The target is the ribonuclease P protein component from Microvirga.

Target sequence: MREPRADLTIGRLTKRPDFVAAASGRRFHTERMSVQARLRDHPDSDSSASGLRVGLTVTKRVGHATERNRIKRRLRAAIPMAAQDYAAIHADVVIIGRREILTADYDVLIDDLRRALRVVTKPKSAHLSDRTLPSSPPSQGERRGHSHA

Starting minibinder sequence: DYEYYAKMEEMFDKVMEKMMKAGEGENEELEELYAQFMFFYYIMVDFDGDGEEEELSEEEEEKIFQELQKIYEKFMAQ

This is the structural model for those sequences.
């Protein structure tokens, strides 16, 4: 049973500051692409359609704009196939496409993306490595104790 | 097609290799330098912005490459 979250629209990152912010997140790297993502911890403003957002970049070493556009098209086509199980995750994912995408089988691209998404959408060390700090939480009910950024 | 982009990609490969080896979050200064590097790196790549892309002038490309190289040197010295 694989209930696809295919009904969720995967958003697009189109602004450079959002790409830069993803650099602080988890990373995954293959010969065809580098992927990094940042989990959004934003209160619900009216962006209820904003689960996963994906941004594309392509190295200019590829050369001609035609080749770079082909890389982008192949990635855009592969993303829905790879990202269905992640569509509800509030994460900004950046893909840096490399020249090797031009000659890769479509299934390989989808597999790269699935593996990348599995890695980069996991909570960061704050989920685990901050156990020492939260181990002394204020136990005064729900008084806001700390506001670590 | 310029050597800037080839060198930039070499720097990116080394940066990524070091970040993957270092482990996430284990070195705050390395993480900050990585973010600075990626800030300029994303200016130099072909950005899929739905028609919002602007061309960089040759002067802008050279300036951005020089910033990348400065950060790269600091990064690799860590």
């Amino acid at each position: 049973m694989r209930e696809p979250r295919a009904d969720l629209t995967i958003g697009r990152l189109t602004k450079r500051p959002d790409f830069v912010a993803a650099a602080s997140g988890r990373r995954f790297h293959t010969e065809r692409m580098s992927v990094q993502a940042r989990l959004r911890d934003h209160p619900d403003s009216d962006s209820s359609a904003s689960g996963l957002r994906v941004g594309l970049t392509v190295t200019k070493r590829v050369g001609h704009a035609t080749e770079r556009n082909r890389i982008k098209r192949r990635l855009r086509a592969a993303i829905p196939m790879a990202a269905q199980d992640y569509a509800a995750i509030h994460a900004d994912v950046v893909i840096i496409g490399r020249r090797e995408i031009l000659t890769a089988d479509y299934d390989v691209l989808i597999d790269d993306l699935r593996r990348a998404l599995r890695v980069v959408t996991k909570p960061k060390s704050a989920h685990l490595s901050d156990r020492t700090l939260p181990s002394s939480p204020p136990s005064q009910g729900e008084r806001r104790g700390h506001s670590h950024a | 097609d310029y050597e800037y982009y080839a060198k930039m990609e070499e720097m990116f490969d080394k940066v990524m290799e070091k970040m993957m080896k270092a482990g996430e979050g284990e070195n705050e200064e390395l993480e900050e330098l990585y973010a600075q590097f990626m800030f300029f790196y994303y200016i130099m790549v072909d950005f899929d912005g739905d028609g919002e892309e602007e061309e960089l002038s040759e002067e802008e490309e050279e300036k951005i490459f020089q910033e990348l190289q400065k950060i790269y040197e600091k990064f690799m010295a860590q």

All structures and outcomes described here are computed predictions, and none has been checked by experiment.

## Variant 1: D50E

The swap D50E, in the binder loop after helix 2, is expected to give a weaker binder than the starting design, which serves as the reference, meaning the best design so far. D50 only grazes target R12 and T14. The longer glutamate forms salt bridges with target R12 and R76 and rests against L56, but the binder shifts on the target. Binder D48 pairs with the same arginines in the reference, so the new acid may compete with it. The swap is not kept.

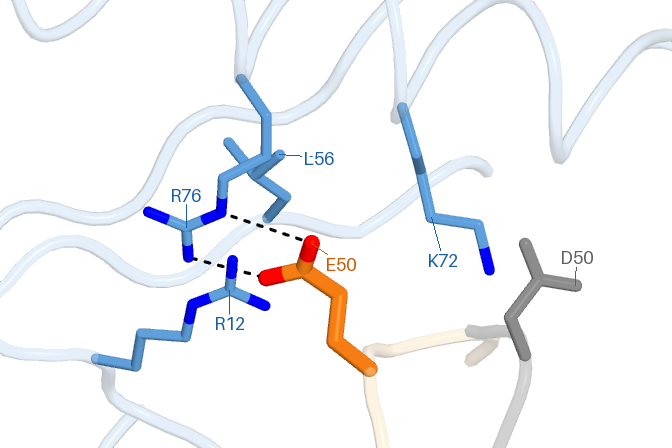
D50E near target R12, L56, K72 and R76, with the old binder laid onto the new pose, the old side chain in gray, the new in orange and target residues in blue. The close-ups each come from a single predicted structure, whose polar contacts are dashed; the text counts only contacts that most of the models share.

## Variant 2: E9Y, F39L, D46P, D48N

With E9Y in helix 1, F39L in helix 2, and D46P and D48N in the following loop, the design is expected to be a much weaker binder. L39 still meets target V20, but Y9 gives up the salt bridge to target R98. P46 loses the bridges to target R68 and K72 and a backbone hydrogen bond to V58, while N48 merely brushes the surface. Removing three acids that face basic residues is a plausible cause, although their shares cannot be separated.

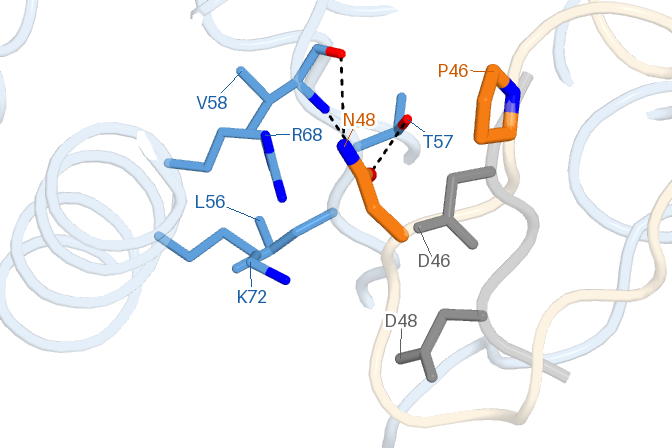
D48N and D46P beside target L56, T57, V58, R68 and K72, with the old binder laid onto the new pose.

## Variant 3: M19F, M20V, D48G, G49A

Combining M19F and M20V in helix 1 with the loop swaps D48G and G49A is expected to make a much weaker binder. In the reference, both methionines lie against target R27, G49 skims target T14, and D48 pairs with target R12 and R76. Glycine cannot supply that charge, but the variant has no reliable placement on the target, so its contacts are unknown.

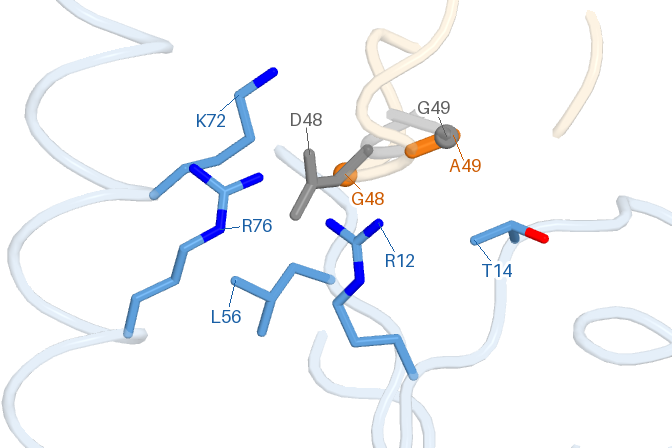
D48G and G49A with target R12, T14, L56, K72 and R76.

## Variant 4: E24M

E24M, in the loop between helices 1 and 2, is expected to yield a much weaker binder. E24 lies along target R26, forms a salt bridge with it and hydrogen-bonds to the backbone of target R27. Methionine has similar reach but no charge, and the binding mode becomes uncertain. The carboxylate probably helps anchor this end of the binder.

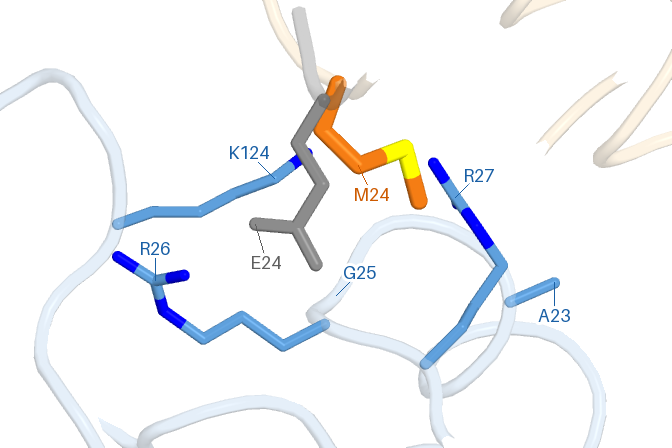
E24M laid onto the earlier pose, near target R26, R27 and K124.

## Variant 5: E31Q, Y34N, F39Q, D48N

The variant carrying E31Q, Y34N and F39Q in helix 2, plus D48N in the loop, is expected to be a much weaker binder. In the reference, E31 pairs with target R27, Y34 covers target A23 and R27 and hydrogen-bonds to target Q36, and F39 covers target V20. Two rings and two charges give way to neutral amides, and no dependable complex emerges. Lost packing, lost charge or both could be responsible.

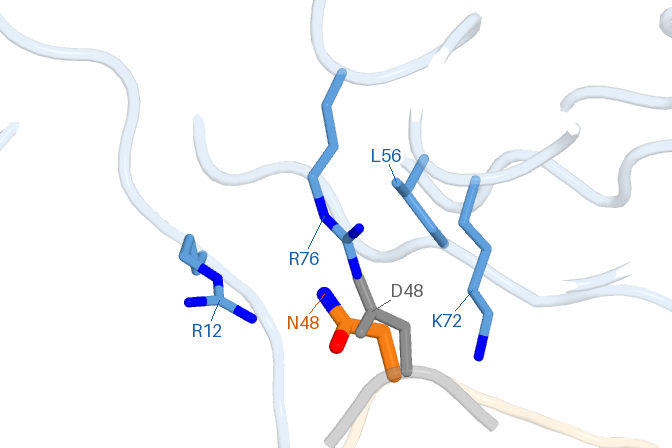
D48N with target R12, L56, K72 and R76.

## Variant 6: F47G

The loop swap F47G is expected to produce a much weaker binder. The phenyl ring sits against target T14, K15, R16 and F19, whereas glycine offers only a backbone hydrogen bond to target K72. Nearby, binder V45 gains contact with target T59, and D48 stops leaning on target K72. The likely cost is that the patch around target R16 and F19 is left with nothing to cover it.

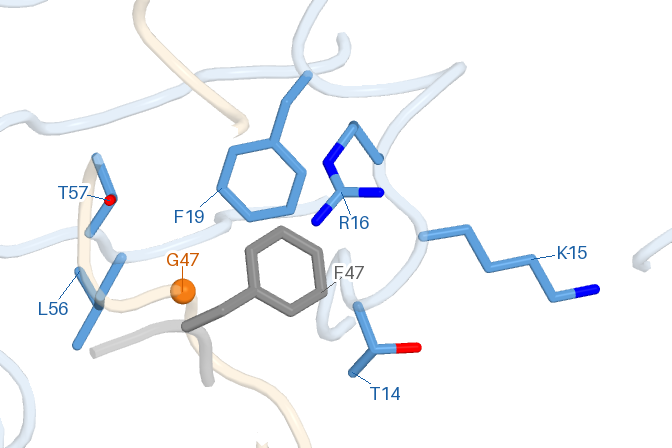
F47G with target T14, K15, R16, F19, L56 and T57.

## Variant 7: E24Y

With E24Y in the loop after helix 1, the design is expected to be a much weaker binder. Tyrosine can in principle stack on an arginine, but it cannot reproduce the salt bridge from E24 to target R26. The model finds no convincing arrangement for the complex, suggesting that a ring is a poor substitute for the charge.

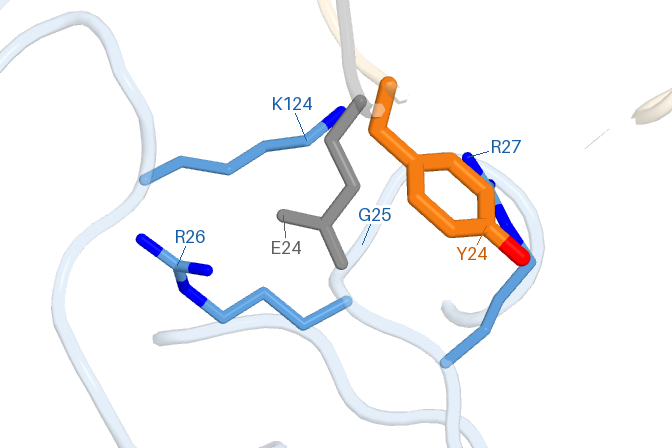
E24Y laid onto the earlier pose, near target G25, R26, R27 and K124.

## Variant 8: A35F, D48L, G49A, E53K

A35F in helix 2 and the loop swaps D48L, G49A and E53K together are expected to give a much weaker binder. A35 and E53 have no lasting target contact in the reference, and G49 has very little. Leucine at 48 is close to aspartate in size but cannot pair with target R12 and R76. That makes it a suspect, although the pose is unresolved and the other swaps may contribute.

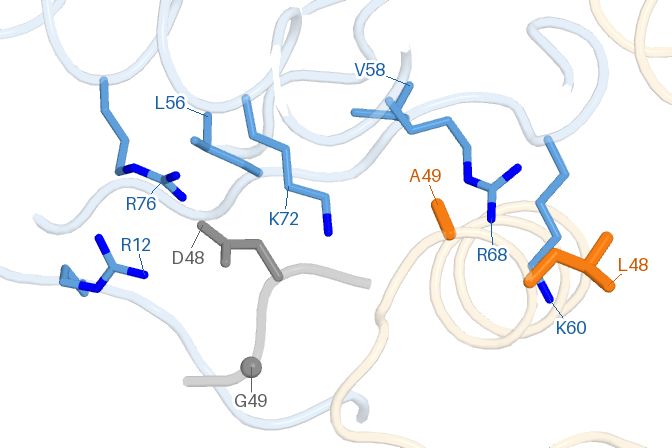
D48L and G49A laid onto the earlier pose, near target R12, L56, K72 and R76.

## Variant 9: Y5I, M16L, E24G, D48H

When Y5I and M16L in helix 1 accompany the loop swaps E24G and D48H, a much weaker binder is expected. In the reference, Y5 rests on target K60 and R61, and M16 on target R27 and H29. The variant cannot be positioned with confidence, perhaps because two separate loops each lose an acid that pairs with arginine.

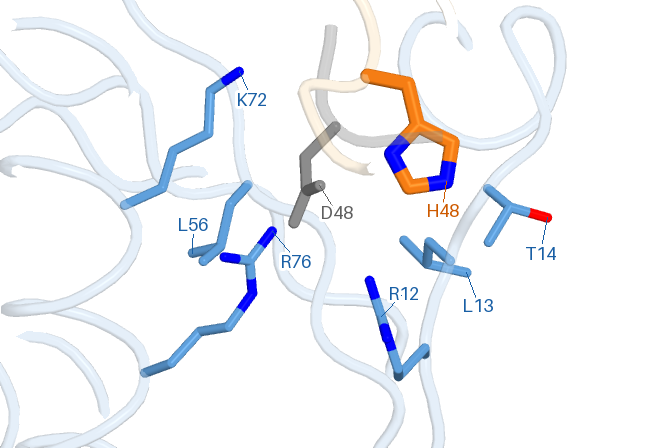
D48H with target R12, L13, T14, L56, K72 and R76.

## Variant 10: A6I, D13N, A35W, D48Q

A design with A6I and D13N in helix 1, A35W in helix 2 and D48Q in the loop is expected to be a much weaker binder. The amides remove the charges that link D13 to target R98 and D48 to target R12 and R76. The other swaps add bulk where alanine makes little or no target contact. Without a trustworthy pose, the effects of charge and crowding cannot be told apart.

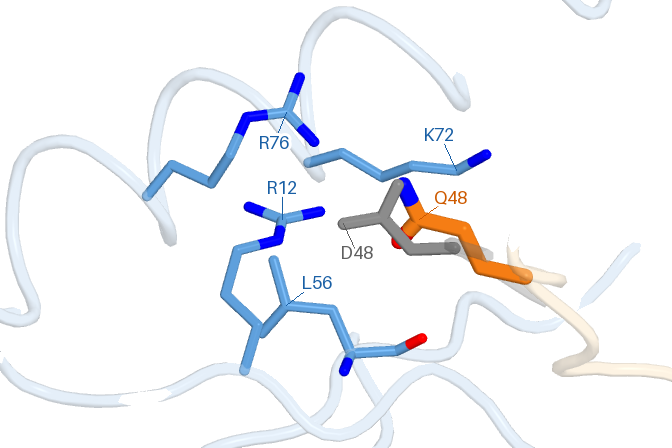
D48Q laid onto the earlier pose, near target R12, L56, K72 and R76.

## Variant 11: E24R

The charge reversal E24R is expected to make a much weaker binder. It puts a positive side chain in the loop position that pairs with target R26, and the complex is no longer well defined. Repulsion may play a part, but methionine and tyrosine fare similarly, so the missing carboxylate is the simplest shared explanation. The starting design remains the reference.

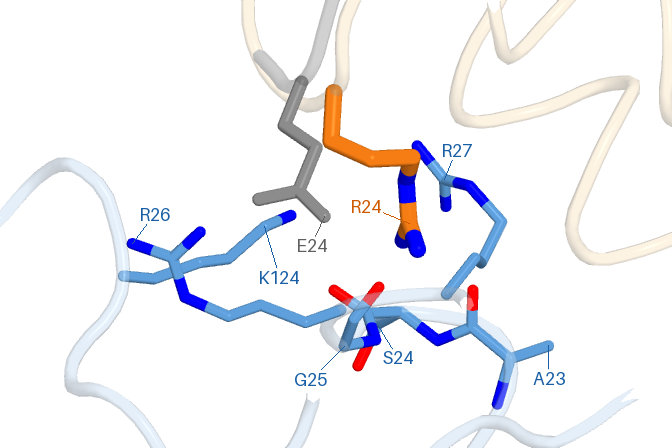
E24R laid onto the earlier pose, near target S24, R26, R27 and K124.

## Variant 12: V45S, F47S, G49I, E52Q

With V45S, F47S, G49I and E52Q, all in the loop after helix 2, the design is expected to be a much stronger binder. I49 takes over the packing against target R16 and F19 from F47, while S47 hydrogen-bonds to target T57. S45 touches that strand more lightly than valine does, and Q52 exchanges a salt bridge with target K15 for a hydrogen bond to R16.

The neighbouring acids also adjust. Binder D46 gains a backbone hydrogen bond to target K72, D48 a salt bridge to the same lysine, and D50 a backbone hydrogen bond with target T14. In return, D48 loses its bridge to target R12 and its packing against L56, and binder E9 loses its bridge to target R98. The loop appears to keep its hydrophobic cover while improving its polar fit, though no single swap can take the credit. All four are carried forward in the new reference.

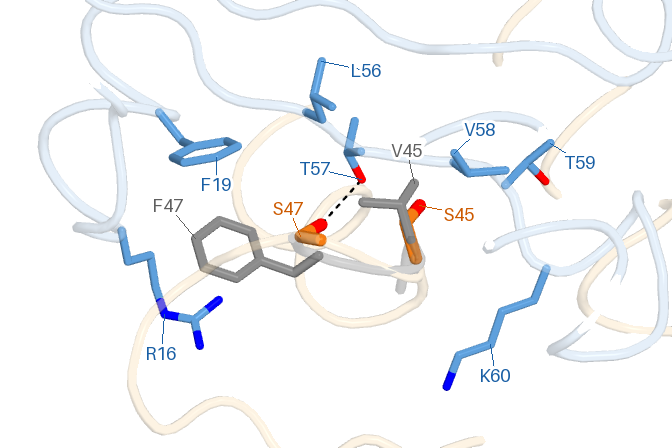
F47S and V45S with target R16, F19 and L56 through K60.

## Variant 13: Y42L

Y42L in helix 2 is expected to give a weaker binder than the new reference. Y42 spans target F19, V20, T57, V94 and I96 and hydrogen-bonds to target Q36. Leucine retains only F19, V20 and T57, and binder Y34 and F39 lose packing as well. Hydrophobicity alone seems insufficient without the reach and hydroxyl of tyrosine.

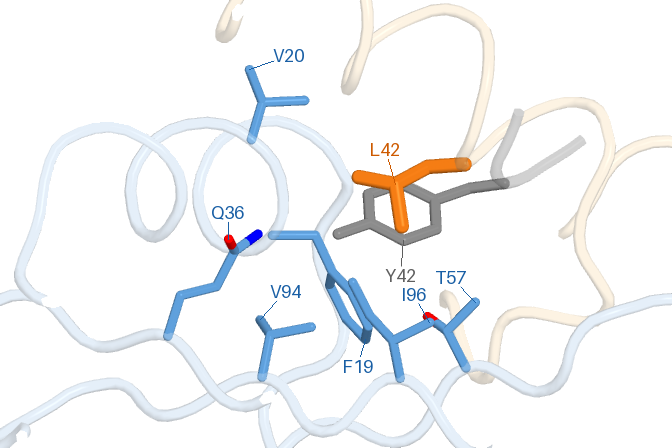
Y42L with target F19, V20, Q36, T57, V94 and I96.

## Variant 14: Y42H

At the same position, Y42H is expected to yield a much weaker binder. The binder adopts a different pose, with histidine against target T59 and I96 and without the hydrogen bond to target Q36. The smaller, more polar ring presumably suits the largely nonpolar site poorly. Y42 is retained.

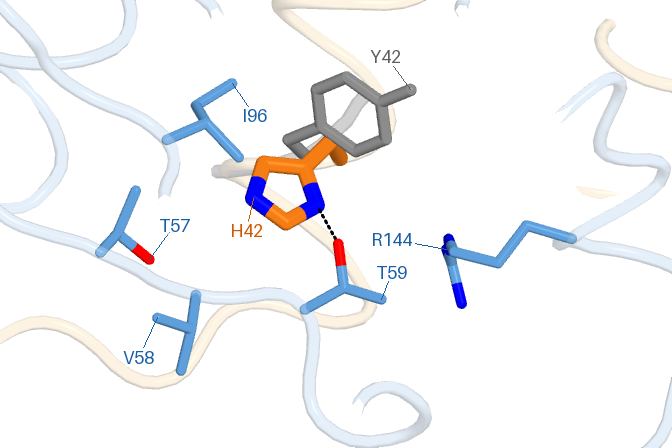
Y42H near target T57, V58, T59, I96 and R144, with the old binder laid onto the new pose.

## Variant 15: F39Y

The design with F39Y in helix 2 is expected to be a stronger binder. Both rings lie against target R16 and V20, and the added hydroxyl has no identified hydrogen-bond partner. Elsewhere, binder Y2 comes to rest on target R61, and E24 on target K124. A more polar ring may suit a site beside arginine, but the contacts do not clearly explain the gain. This variant becomes the reference.

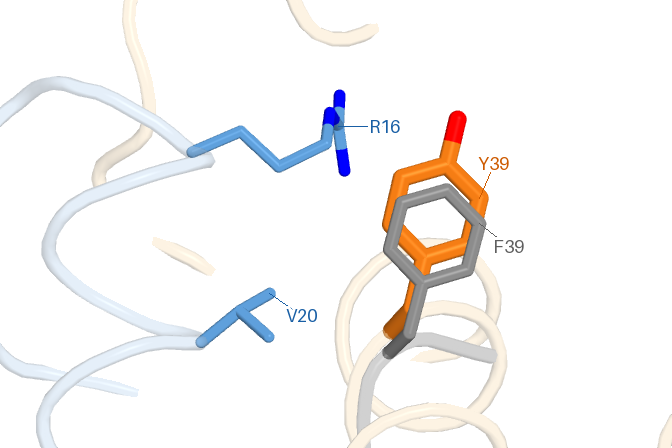
F39Y with target R16 and V20.

## Variant 16: F12Y, I43A, I49M, E54L

F12Y in helix 1, I43A in helix 2 and the loop swaps I49M and E54L are together expected to make a much weaker binder. Y12 stays on target I96 and now hydrogen-bonds to target S34. A43 still grazes target R16, M49 still covers target R16 and F19, and L54 keeps the backbone hydrogen bond to target K60. Binder S47 gains packing against target T57, while Y2, M20 and E24 lose theirs against target R61, R27 and K124, respectively. These modest changes do not readily account for so large an effect.

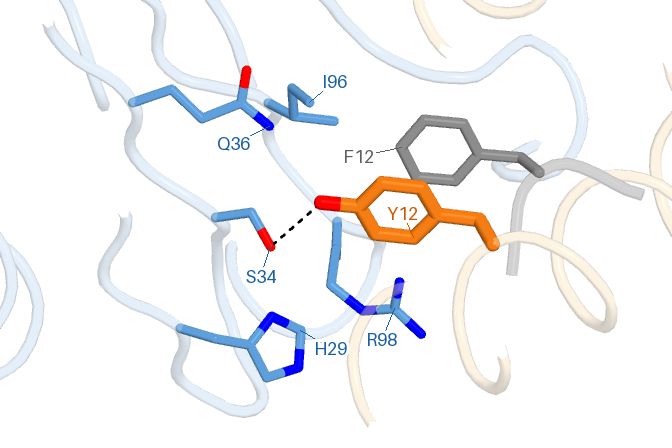
F12Y with target H29, S34, Q36, I96 and R98.

## Variant 17: Q36E

With Q36E in its own helix 2, the binder is expected to be about as strong as the reference. Neither side chain engages the target consistently, and the contact between binder E24 and target K124 disappears at no evident cost. Extra negative charge apparently offers little without a partner. The swap is not adopted.

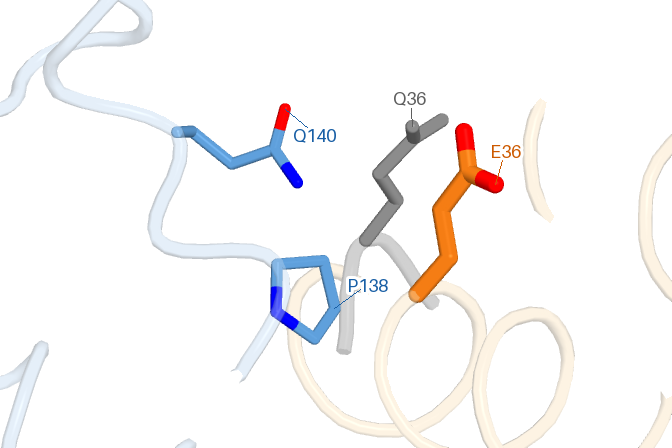
Binder Q36E with target P138 and Q140.

## Variant 18: A6S, E24K, I49E, E54A

Joining A6S in helix 1 to the loop swaps E24K, I49E and E54A is expected to produce a much weaker binder. S6 loosens the contact with target R61, K24 leaves target R26 and K124, and A54 no longer bonds to target K60. E49 forms a salt bridge with target R16 but abandons F19, and binder Q52 loses its hydrogen bond to that arginine. The result agrees with the single swaps at position 24, although lost hydrophobic cover at 49 may also matter.

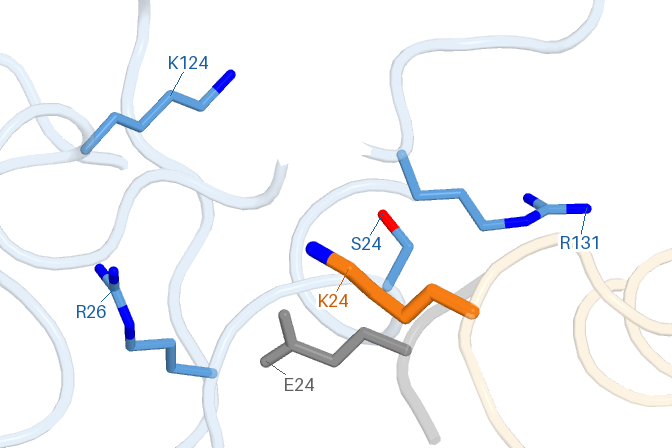
E24K with target S24, R26, K124 and R131.

## Variant 19: E31A, M38L, S47A, E54A

The combination of E31A and M38L in helix 2 with S47A and E54A in the loop is expected to leave binding roughly unchanged. A31 gives up the salt bridge to target R27, and A47 touches target T57 without hydrogen-bonding to it. L38 keeps the contact with target A23, and A54 the backbone bond to target K60. Binder Y2 and M16 lose contact with target R61 and R27, respectively. The lost interactions seem dispensable, unless opposing effects cancel. The reference stands.

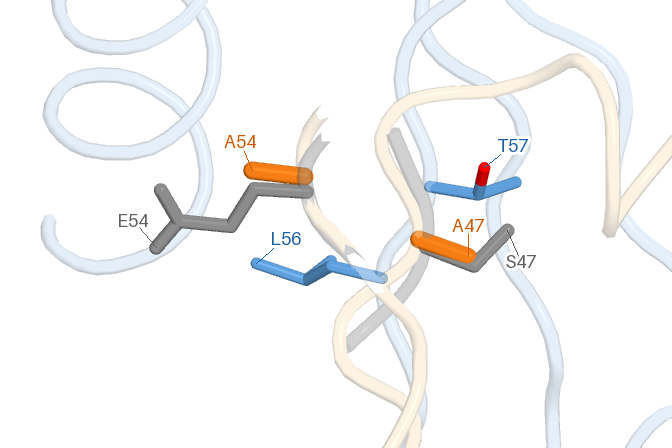
S47A and E54A with target L56 and T57.

## The final design and what the target favors

The best design is variant 15, which carries F39Y, V45S, F47S, G49I and E52Q. Its interface is modelled with confidence, and it is expected to be a much stronger binder than the starting design.

Final sequence: DYEYYAKMEEMFDKVMEKMMKAGEGENEELEELYAQFMYFYYIMSDSDIDGQEEELSEEEEEKIFQELQKIYEKFMAQ

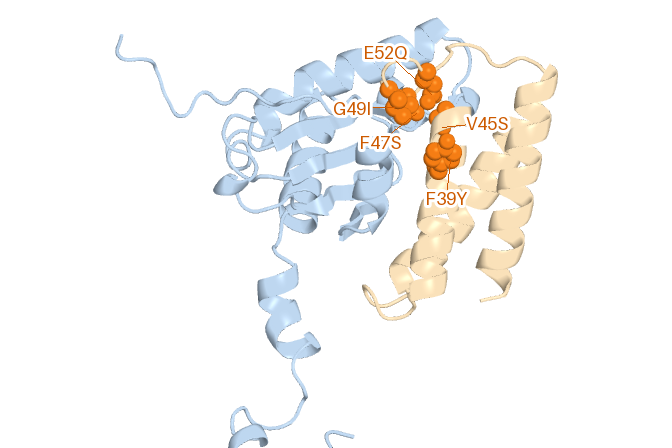
The whole final complex, with the target in pale blue, the binder in pale orange and the side chains that differ from the start as orange spheres.

The predictions favor acids placed directly opposite the target's basic residues. The clearest case is binder E24, facing target R26, where nonpolar, aromatic and basic replacements each sharply weaken predicted binding. Binder D46 and D48 pair with target R68, K72 and R76 while their backbones bond to the target strand at V58 and L56. Every variant that removes either fares much worse, though always alongside other swaps. By contrast, the acid at binder position 31 appears optional, and one at 36 adds nothing evident.

Between these charged anchors, the predictions favor tyrosines on helix 2. Y42 reaches across the hydrophobic surface formed by target F19, V20, V94 and I96 while bonding to target Q36, and Y39 is preferred to phenylalanine beside target R16 and V20. Binder Y5, F12, Y34 and Y41 supply further aromatic packing, although none is tested alone.

In the loop after helix 2, the favored arrangement places a hydrophobic side chain over target R16 and F19, best achieved here with I49 and a small residue at 47. The changes to avoid, according to the predictions, are leaving that patch bare, shrinking Y42, and removing the acids at binder positions 24, 46 and 48.